# Design review: an antibody Fv against phosphoribosyl-AMP cyclohydrolase

Target, bacterial phosphoribosyl-AMP cyclohydrolase: MSIAQEVRFGEDGLIPVVITDAETRRLLVLCYMNAEALEKTISEGRVHTYSRSRGRVVLKGVTSGHVQALEEIRVNCDGNSLEIRVVQEVAACHAGYYSCFYRHWNPSDGTWSVDDERVFDPDRVYA

Starting Fv, with heavy (HC) and light (LC) chains each numbered sequentially: VH: QVQLVQSGAEVKKPGASVKVSCKAFGYTSTFGRSHWVRQAPGQGLEWVGWIFGDSGRTNYAQKFQGRVTMTRDTSISTAYMELSRLRSDDTAVYYCARRNLGPRPRWIWGQGTMVTVSS VL: DIQMTQSPSSVSASVGDRVTIACRASESIYKLLNWYQQRPGKAPQLLIYAASILASGVPSRFSGSGSGTDFTLTINSLQPEDFATYYCQQTYSRTWTFGGGTKLEIK

Computed backbone of the complex, before any changes:
Amino acid sequence: MSIAQEVRFGEDGLIPVVITDAETRRLLVLCYMNAEALEKTISEGRVHTYSRSRGRVVLKGVTSGHVQALEEIRVNCDGNSLEIRVVQEVAACHAGYYSCFYRHWNPSDGTWSVDDERVFDPDRVYA
Amino acid sequence: QVQLVQSGAEVKKPGASVKVSCKAFGYTSTFGRSHWVRQAPGQGLEWVGWIFGDSGRTNYAQKFQGRVTMTRDTSISTAYMELSRLRSDDTAVYYCARRNLGPRPRWIWGQGTMVTVSS
Amino acid sequence: DIQMTQSPSSVSASVGDRVTIACRASESIYKLLNWYQQRPGKAPQLLIYAASILASGVPSRFSGSGSGTDFTLTINSLQPEDFATYYCQQTYSRTWTFGGGTKLEIK
Repeated sequence: MSIAQEVRFGEDGLIPVVITDAETRRLLVLCYMNAEALEKTISEGRVHTYSRSRGRVVLKGVTSGHVQALEEIRVNCDGNSLEIRVVQEVAACHAGYYSCFYRHWNPSDGTWSVDDERVFDPDRVYA
Repeated sequence: QVQLVQSGAEVKKPGASVKVSCKAFGYTSTFGRSHWVRQAPGQGLEWVGWIFGDSGRTNYAQKFQGRVTMTRDTSISTAYMELSRLRSDDTAVYYCARRNLGPRPRWIWGQGTMVTVSS
Repeated sequence: DIQMTQSPSSVSASVGDRVTIACRASESIYKLLNWYQQRPGKAPQLLIYAASILASGVPSRFSGSGSGTDFTLTINSLQPEDFATYYCQQTYSRTWTFGGGTKLEIK
């Protein structure tokens, strides 16, 4: 029985996926998969996502070359979201940060703080 | 500072086994992979395999499948590589390596362990 | 396994020269290529990761380029401390593979 038959896609045919670093457990990015993207991720061992703007499945990181290798897939209790643990060499974030969750809001004073340094200049990669 | 310290040099006879240790200092996480790479005298680098710290999952180069066993002890932050049925062409320096945690990835290498296999 | 072919196997150059080393993968590895420097008797040290990003503390005279299957390490204005062997390595596969190395000798 394929994994796509064991999870619950939403009415839009998508399942939300949280990508985490297999080596550090750090949260990297939230993305979405349809059944095809999930099957390609498994068969090719590289994360594929569904691009709403392009209307198709894409290899995550294809433009930057910063692809993510599949290590583990976990499902939540309701079967309607996934955690995918990956080996990542460079970055999950278009802004050049290792994680898309690179800043936090401070409840004590209502300000934002950037947690990380950029690992690459996005203007030089996505020009 | 982050550092990997390996066990000392070993001299073994053909057919024996060797177990090399790699202790991590200054790391804040036990989850990452420990890689093992060897280098025969005058030769290039050859990957042996890796082990994940949290799960103990391993992946070995095909050449070593069936002869290598990697383990770890998280209580002392130490990874191990055991190579069995040694032969003379296993003579090499064996390195451990780990990715350091931080905003920029860095690879930290141990000092190397010379393993000599001779009759 | 993904095979990494490195050329040349050795090169002699003078201080101040520009040196270029090539590395070719047997299949696309996108940009998941590292370069290492190894001095005699020492462990390898990371120079460049993801084909072109300098590791912390690496002088700007080192640069890397390429994607897919063809990659280049360039050293501008060679210095005496650059005597070493240089290795490329792919990290695309779960199994690492290294190039055969390029020994850089100063005339």

All structures and binding effects described here were predicted by computation, and none was measured.

## Trial 1

LC Y49->H, Y92->F and S93->R together were predicted to be strongly deleterious. LC Y92 in CDR-L3 had rested against target R46 and V67, with a backbone hydrogen bond to R46, while LC Y49 and S93 made only glancing contacts. The variant could not be placed reliably. An arginine beside target R46 may have been repelled, but that mutation was not tested alone.

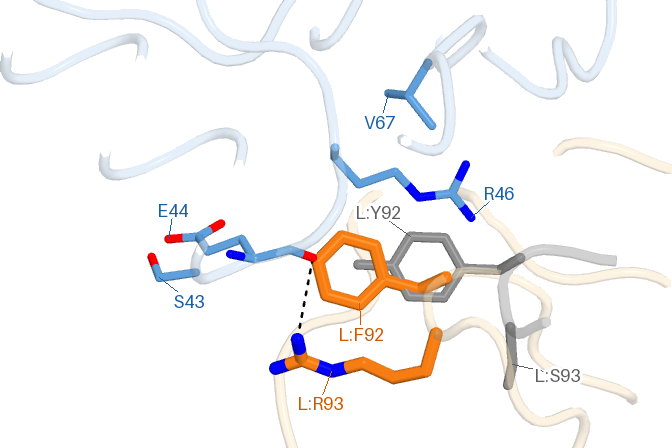
LC Y92->F and S93->R near target S43, E44, R46 and V67, with old side chains gray, new ones orange and target residues blue. In every panel, a dashed line is a polar contact in that particular model; the discussion ignores those that don't recur across predictions.

## Trial 2

With HC F52->H alone, the Fv was predicted to bind far more weakly than the starting design. This CDR-H2 phenylalanine had lain against target A22 and E71, and no dependable binding mode emerged with histidine. The more polar ring may have suited that patch poorly.

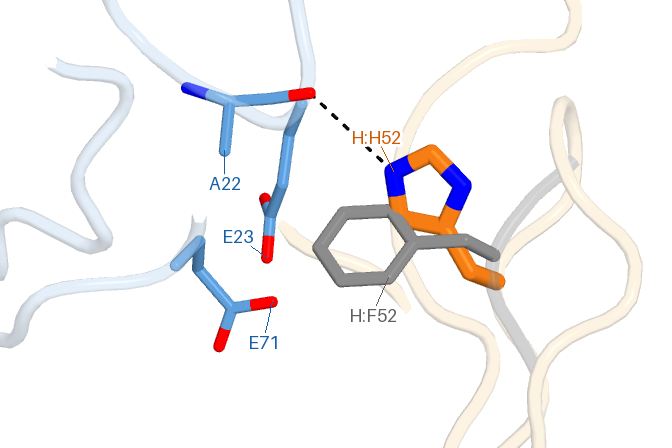
HC F52->H beside target A22, E23 and E71.

## Trial 3

Combining HC F52->V, HC P105->H and LC K31->H was predicted to be highly deleterious. Previously, HC F52 had met target A22 and E71, HC P105 had grazed target E89, and LC K31 had leaned on target G65. The new complex was too uncertain to show which change mattered.

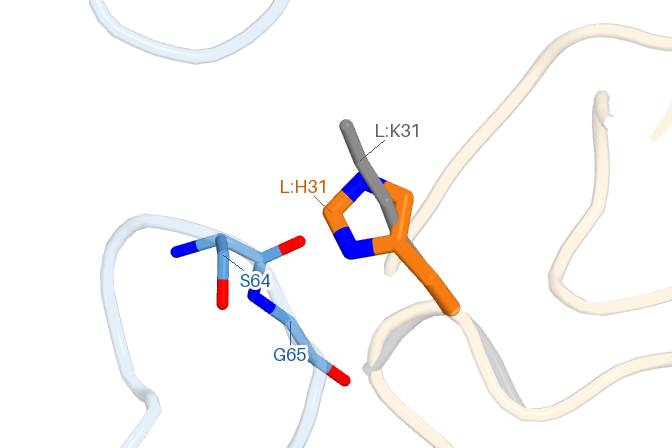
LC K31->H near target S64 and G65, with the variant overlaid on the earlier pose.

## Trial 4

HC R99->K was predicted to be beneficial, and the variant became the running best. In CDR-H3, arginine had hydrogen-bonded to target Y98 and the backbone of target Q88. Lysine gave up Y98 but kept the Q88 bond, contacted target E23 and formed a salt bridge with target E89. Its compact charged tip probably suited this acidic site better.

Elsewhere, HC R57 gained a salt bridge to target E71, HC G102 a backbone hydrogen bond to target R26, and HC P103 contact with target E117. LC L32 eased away from target E89.

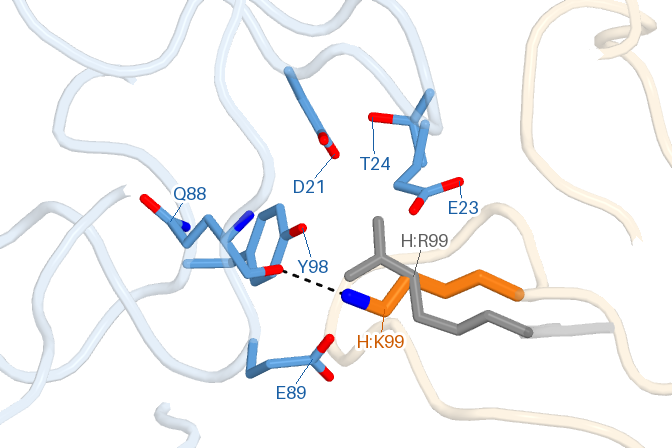
HC R99->K among target E23, Q88, E89 and Y98.

## Trial 5

The LC L32->D variant was predicted to bind more weakly than the running best. Both side chains only skimmed target G65, V67 and E89, but a light touch on target V90 disappeared, as did the hydrogen bond from LC Y49 to the target V119 backbone. A carboxylate near target E89 was plausibly unfavorable.

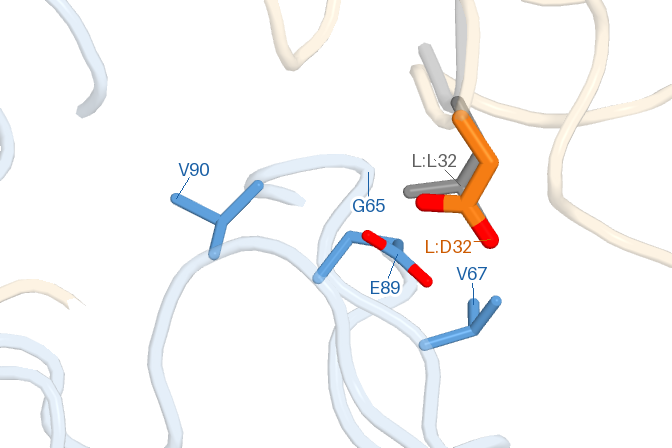
LC L32->D near target G65, V67, E89 and V90.

## Trial 6

HC R57->Y, LC L32->F and LC I53->F were jointly predicted to weaken binding greatly. Tyrosine could not preserve the salt bridge between HC R57 and target E71. The phenylalanines added bulk where LC L32 had brushed target V67 and LC I53 had met target F120. Without a reliable structure, lost charge and crowding both remained possible causes.

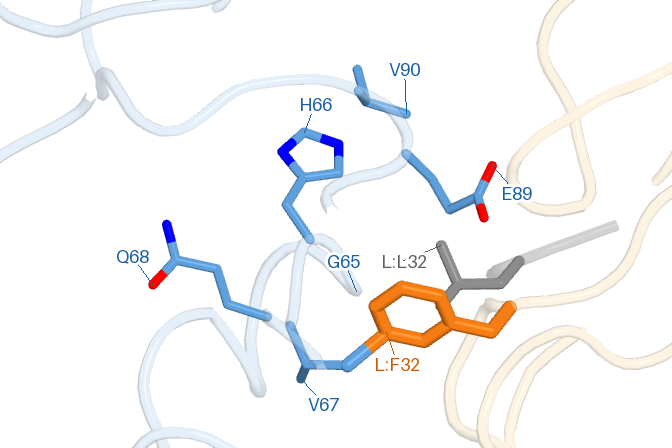
LC L32->F near target G65, H66, V67, E89 and V90.

## Trial 7

The set HC N100->L, HC P103->I and LC Y49->I was predicted to be neutral and was not kept. HC L100 had no lasting target contact. HC I103 lay against target D115 and D116, where proline had met D116 and E117, and its backbone took over the bond to target R26 from HC G102. The LC Y49 bond to target V119 and the LC R94 bond to target L70 vanished, while LC I53 reached target V90. Gains and losses apparently balanced.

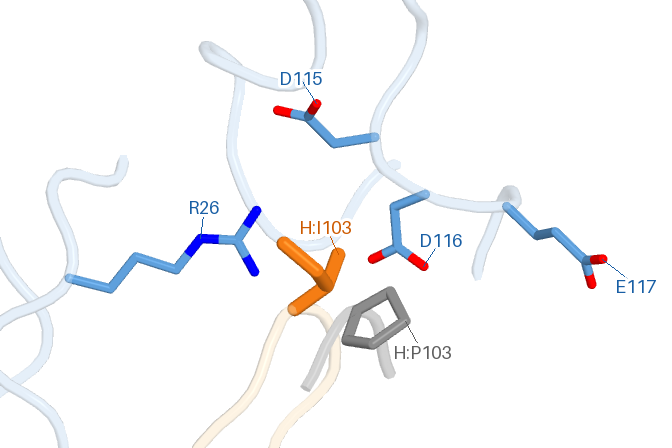
HC P103->I beside target R26, D115, D116 and E117.

## Trial 8

HC F31->Y, HC G102->D and LC L32->A were predicted to be deleterious as a group. HC Y31 still rested on target R25, but HC D102 lost the backbone bond to target R26, and LC A32 made no persistent contact. Despite new contacts with target Y98 and V90, the Fv shed interactions with target D116, E117 and E89. Extra negative charge may have unsettled CDR-H3 among these acidic residues.

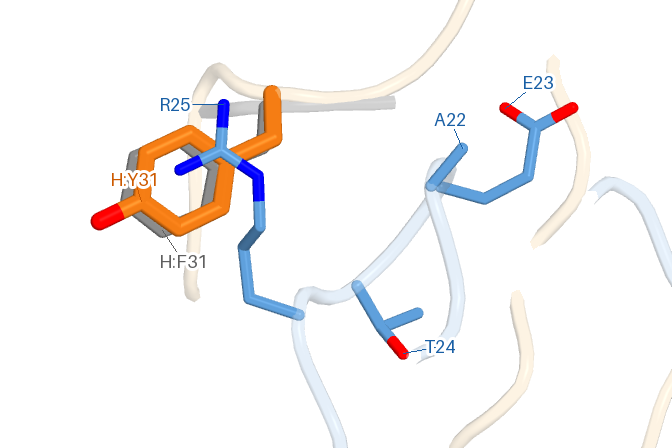
HC F31->Y next to target A22, E23, T24 and R25.

## Trial 9

With HC L101->F, HC G102->R and LC T91->L, the Fv was predicted to bind far more tightly, and all three mutations entered the running best. HC L101 had contacted target T24, whereas phenylalanine spread across target E23, T24 and Y98. HC R102 exchanged the backbone bond to target R26 for a salt bridge with target D116, although it sat near the positive charge of R26. LC L91 lay against target E89, as threonine had.

HC R104 and P105 also engaged target V119, while the contact of HC P103 with target D116 and hydrogen bonds from HC W107 and LC R94 were lost. Broader aromatic contact and the new charge pair were plausible contributors, but neither was isolated.

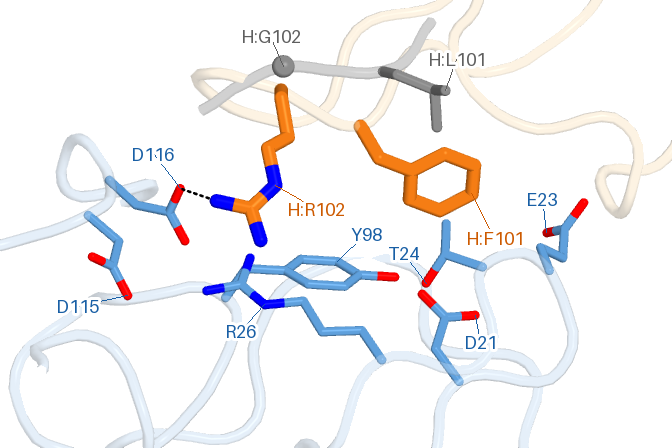
HC L101->F and G102->R near target E23, T24, R26, Y98 and D116, with the old binder overlaid on the new pose.

## Trial 10

HC F31->E, HC F52->L and LC A55->E were predicted to be beneficial together and were carried forward. HC F31 had covered target E23, T24 and R25, but glutamate only grazed E23 and T24. HC L52 gave up target A22 and E71 for a light touch on E23. LC position 55 had no stable target contact before or after.

Hydrogen bonds formed from HC P103, HC W107 and LC Y92 to target E117, E89 and R46, respectively. Meanwhile, HC G32 and F101 loosened their hold on target E23, and HC R33 left target V87. The local contacts did not explain the gain, which may have come from a small shift of the whole Fv.

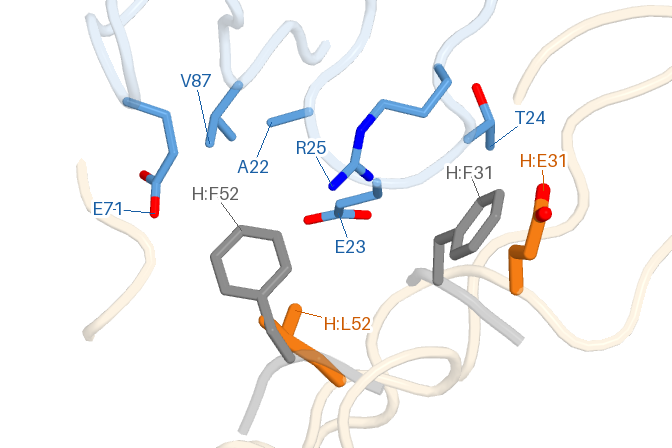
HC F31->E and F52->L near target A22, E23, T24, R25 and E71.

## Trial 11

For HC R33->K, P103->D and W107->V, the prediction was much weaker binding. HC R33 had formed salt bridges with target E23 and E89, HC P103 had paired with the target E117 backbone, and HC W107 had hydrogen-bonded to target E89. No trustworthy arrangement emerged. Valine lacked the tryptophan's hydrogen-bond donor, and aspartate may have been repelled by target E117.

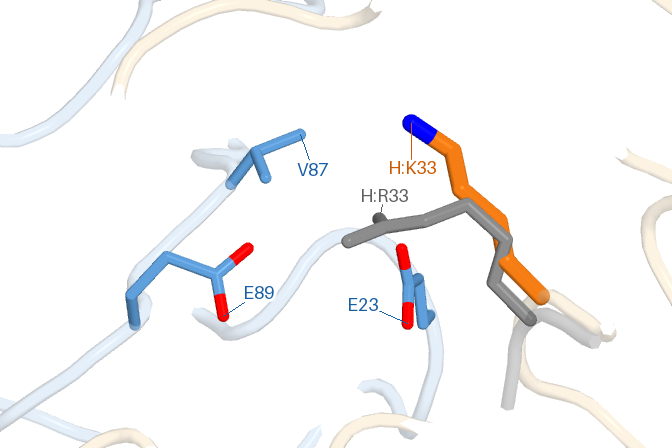
HC R33->K near target E23, V87 and E89, with the variant overlaid on the earlier pose.

## Trial 12

On its own, HC G32->N was predicted to be deleterious. Glycine had brushed target E23, and asparagine brushed E23 and T24, so the contacts offered no clear explanation. CDR-H1 may have needed glycine's small size or backbone freedom.

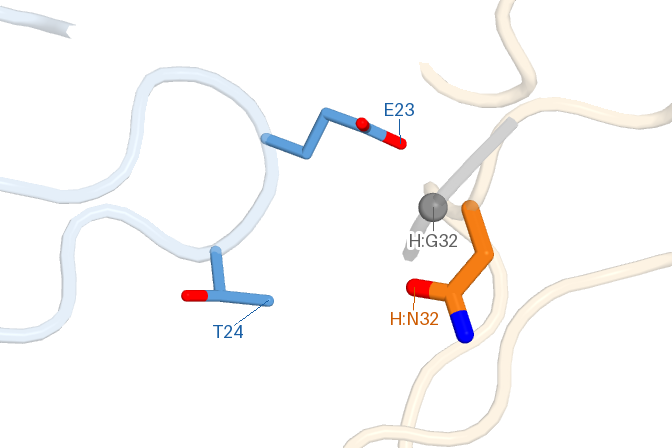
HC G32->N beside target E23 and T24.

## Trial 13

LC Y30->F was predicted to be neutral, and the running best kept tyrosine. Either ring sat against target L59, G65 and V67, suggesting that the hydroxyl added little on this largely nonpolar patch. A new contact between HC R102 and target R26 brought no evident advantage.

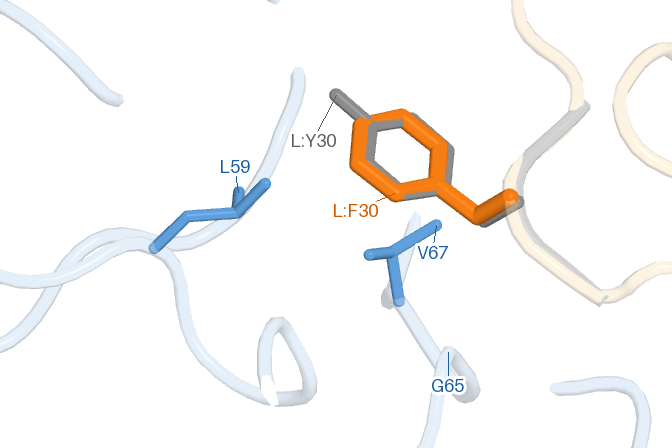
LC Y30->F against target L59, G65 and V67.

## Trial 14

The variant carrying HC R102->G, LC Y30->F and LC L32->Q was predicted to bind far more weakly, and its placement was uncertain. Since LC Y30->F had been neutral alone, the likelier causes were loss of the HC R102 salt bridge to target D116 or a polar glutamine near target V67 and V90.

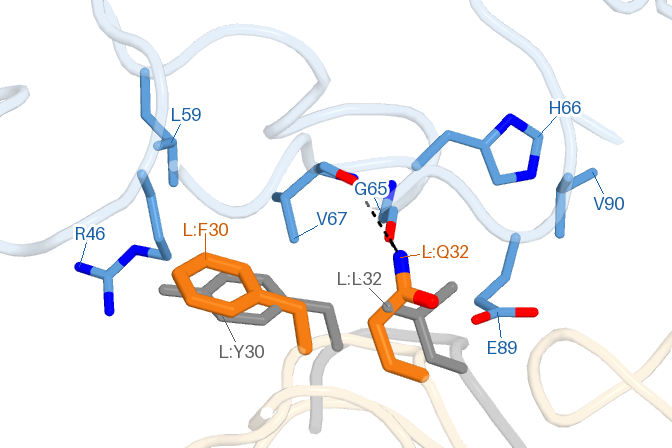
LC L32->Q and Y30->F near target L59, G65, V67, E89 and V90.

## Trial 15

HC R33->H, LC K31->I and LC L91->H were predicted to be severely deleterious. HC R33 had bridged target E23 and E89, LC K31 had bonded backbone to backbone with target G65, and LC L91 had adjoined target E89. The new contacts could not be established. A shorter, mostly uncharged histidine probably could not sustain the arginine's salt bridges, though any of the mutations could have contributed.

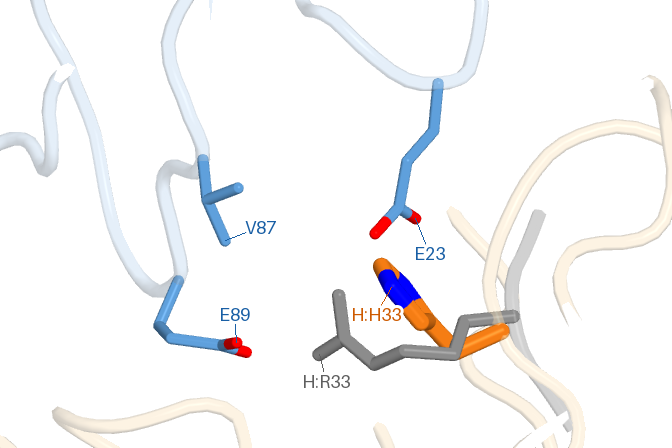
HC R33->H near target E23, V87 and E89, with the variant overlaid on the earlier pose.

## Trial 16

After HC E31->D, HC R102->F and LC Y92->R, predicted binding was much weaker, with no well-defined complex. HC E31 had been peripheral, but phenylalanine removed the charge that paired with target D116. Arginine also replaced the LC ring lying against target R46 and V67, possibly introducing repulsion with R46.

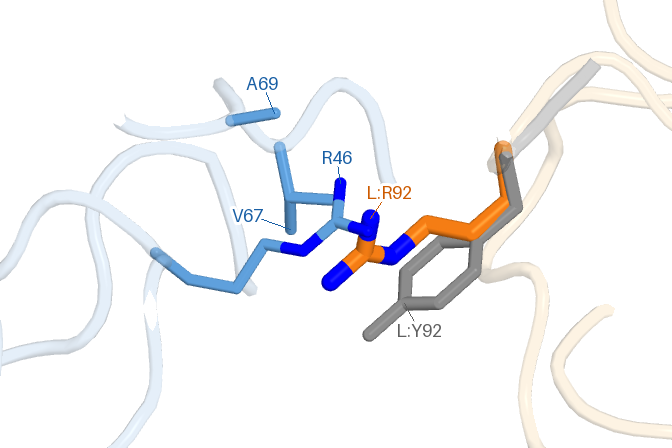
LC Y92->R near target R46, V67 and A69, with the variant overlaid on the earlier pose.

## Trial 17

Together, HC R102->Y, LC L32->R and LC A50->M were predicted to be strongly deleterious. Tyrosine could not form the salt bridge to target D116. LC A50 had fitted against target V90, which LC L32 had skimmed, so longer side chains may have crowded that spot. The modelled complex was too uncertain to separate these effects.

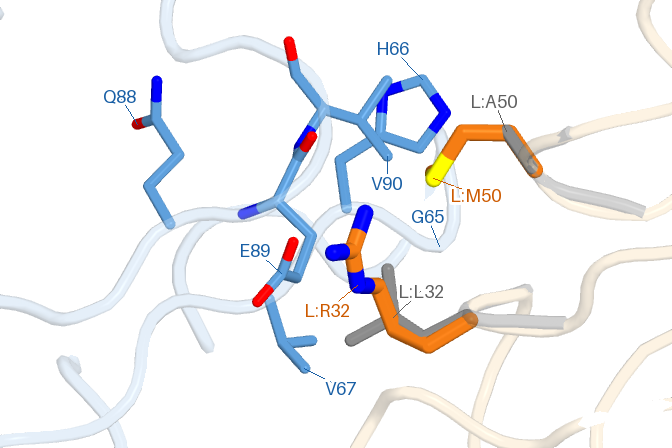
LC L32->R and A50->M near target G65, V67, E89 and V90, with the variant overlaid on the earlier pose.

## Final design and what the predictions favored

The overall best came from trial 10. It carried HC F31->E, F52->L, R99->K, L101->F and G102->R, plus LC A55->E and T91->L. It was predicted to bind far more tightly than the start, through a confidently modelled interface.

Final Fv: VH: QVQLVQSGAEVKKPGASVKVSCKAFGYTSTEGRSHWVRQAPGQGLEWVGWILGDSGRTNYAQKFQGRVTMTRDTSISTAYMELSRLRSDDTAVYYCARKNFRPRPRWIWGQGTMVTVSS VL: DIQMTQSPSSVSASVGDRVTIACRASESIYKLLNWYQQRPGKAPQLLIYAASILESGVPSRFSGSGSGTDFTLTINSLQPEDFATYYCQQLYSRTWTFGGGTKLEIK

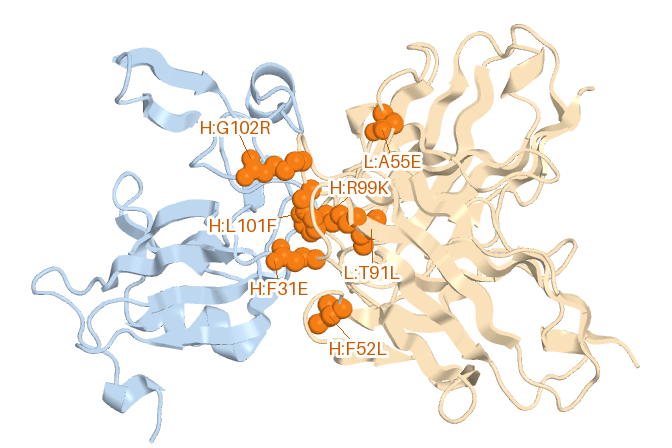
The final complex, with the target pale blue, the binder pale orange and side chains that differ from the start as orange spheres.

The predictions favored positive side chains facing the target's acidic residues: HC R33 at E23 and E89, HC K99 at E89, HC R102 at D116, and HC R57 and LC R94 at E71. Of these, only the preference for lysine over arginine at HC 99 was tested alone. HC D54 supplied the opposite pairing with target R25.

Aromatic and nonpolar residues carried much of the rest. HC F101 covered target T24 and Y98, HC R104 and P105 met target V119, and either tyrosine or phenylalanine at LC 30 suited target L59 and V67. HC W107, LC Y49 and LC Y92 offered rings that could also hydrogen-bond, to target E89, V119 and R46, respectively.

The clearest things to avoid were histidine at HC 52, asparagine at HC 32 and aspartate at LC 32, each predicted to be deleterious alone. Combined mutations argued more tentatively against other replacements of LC L32, acidic residues at HC 102 or 103, arginine near target R46, and giving up HC R33 or R102.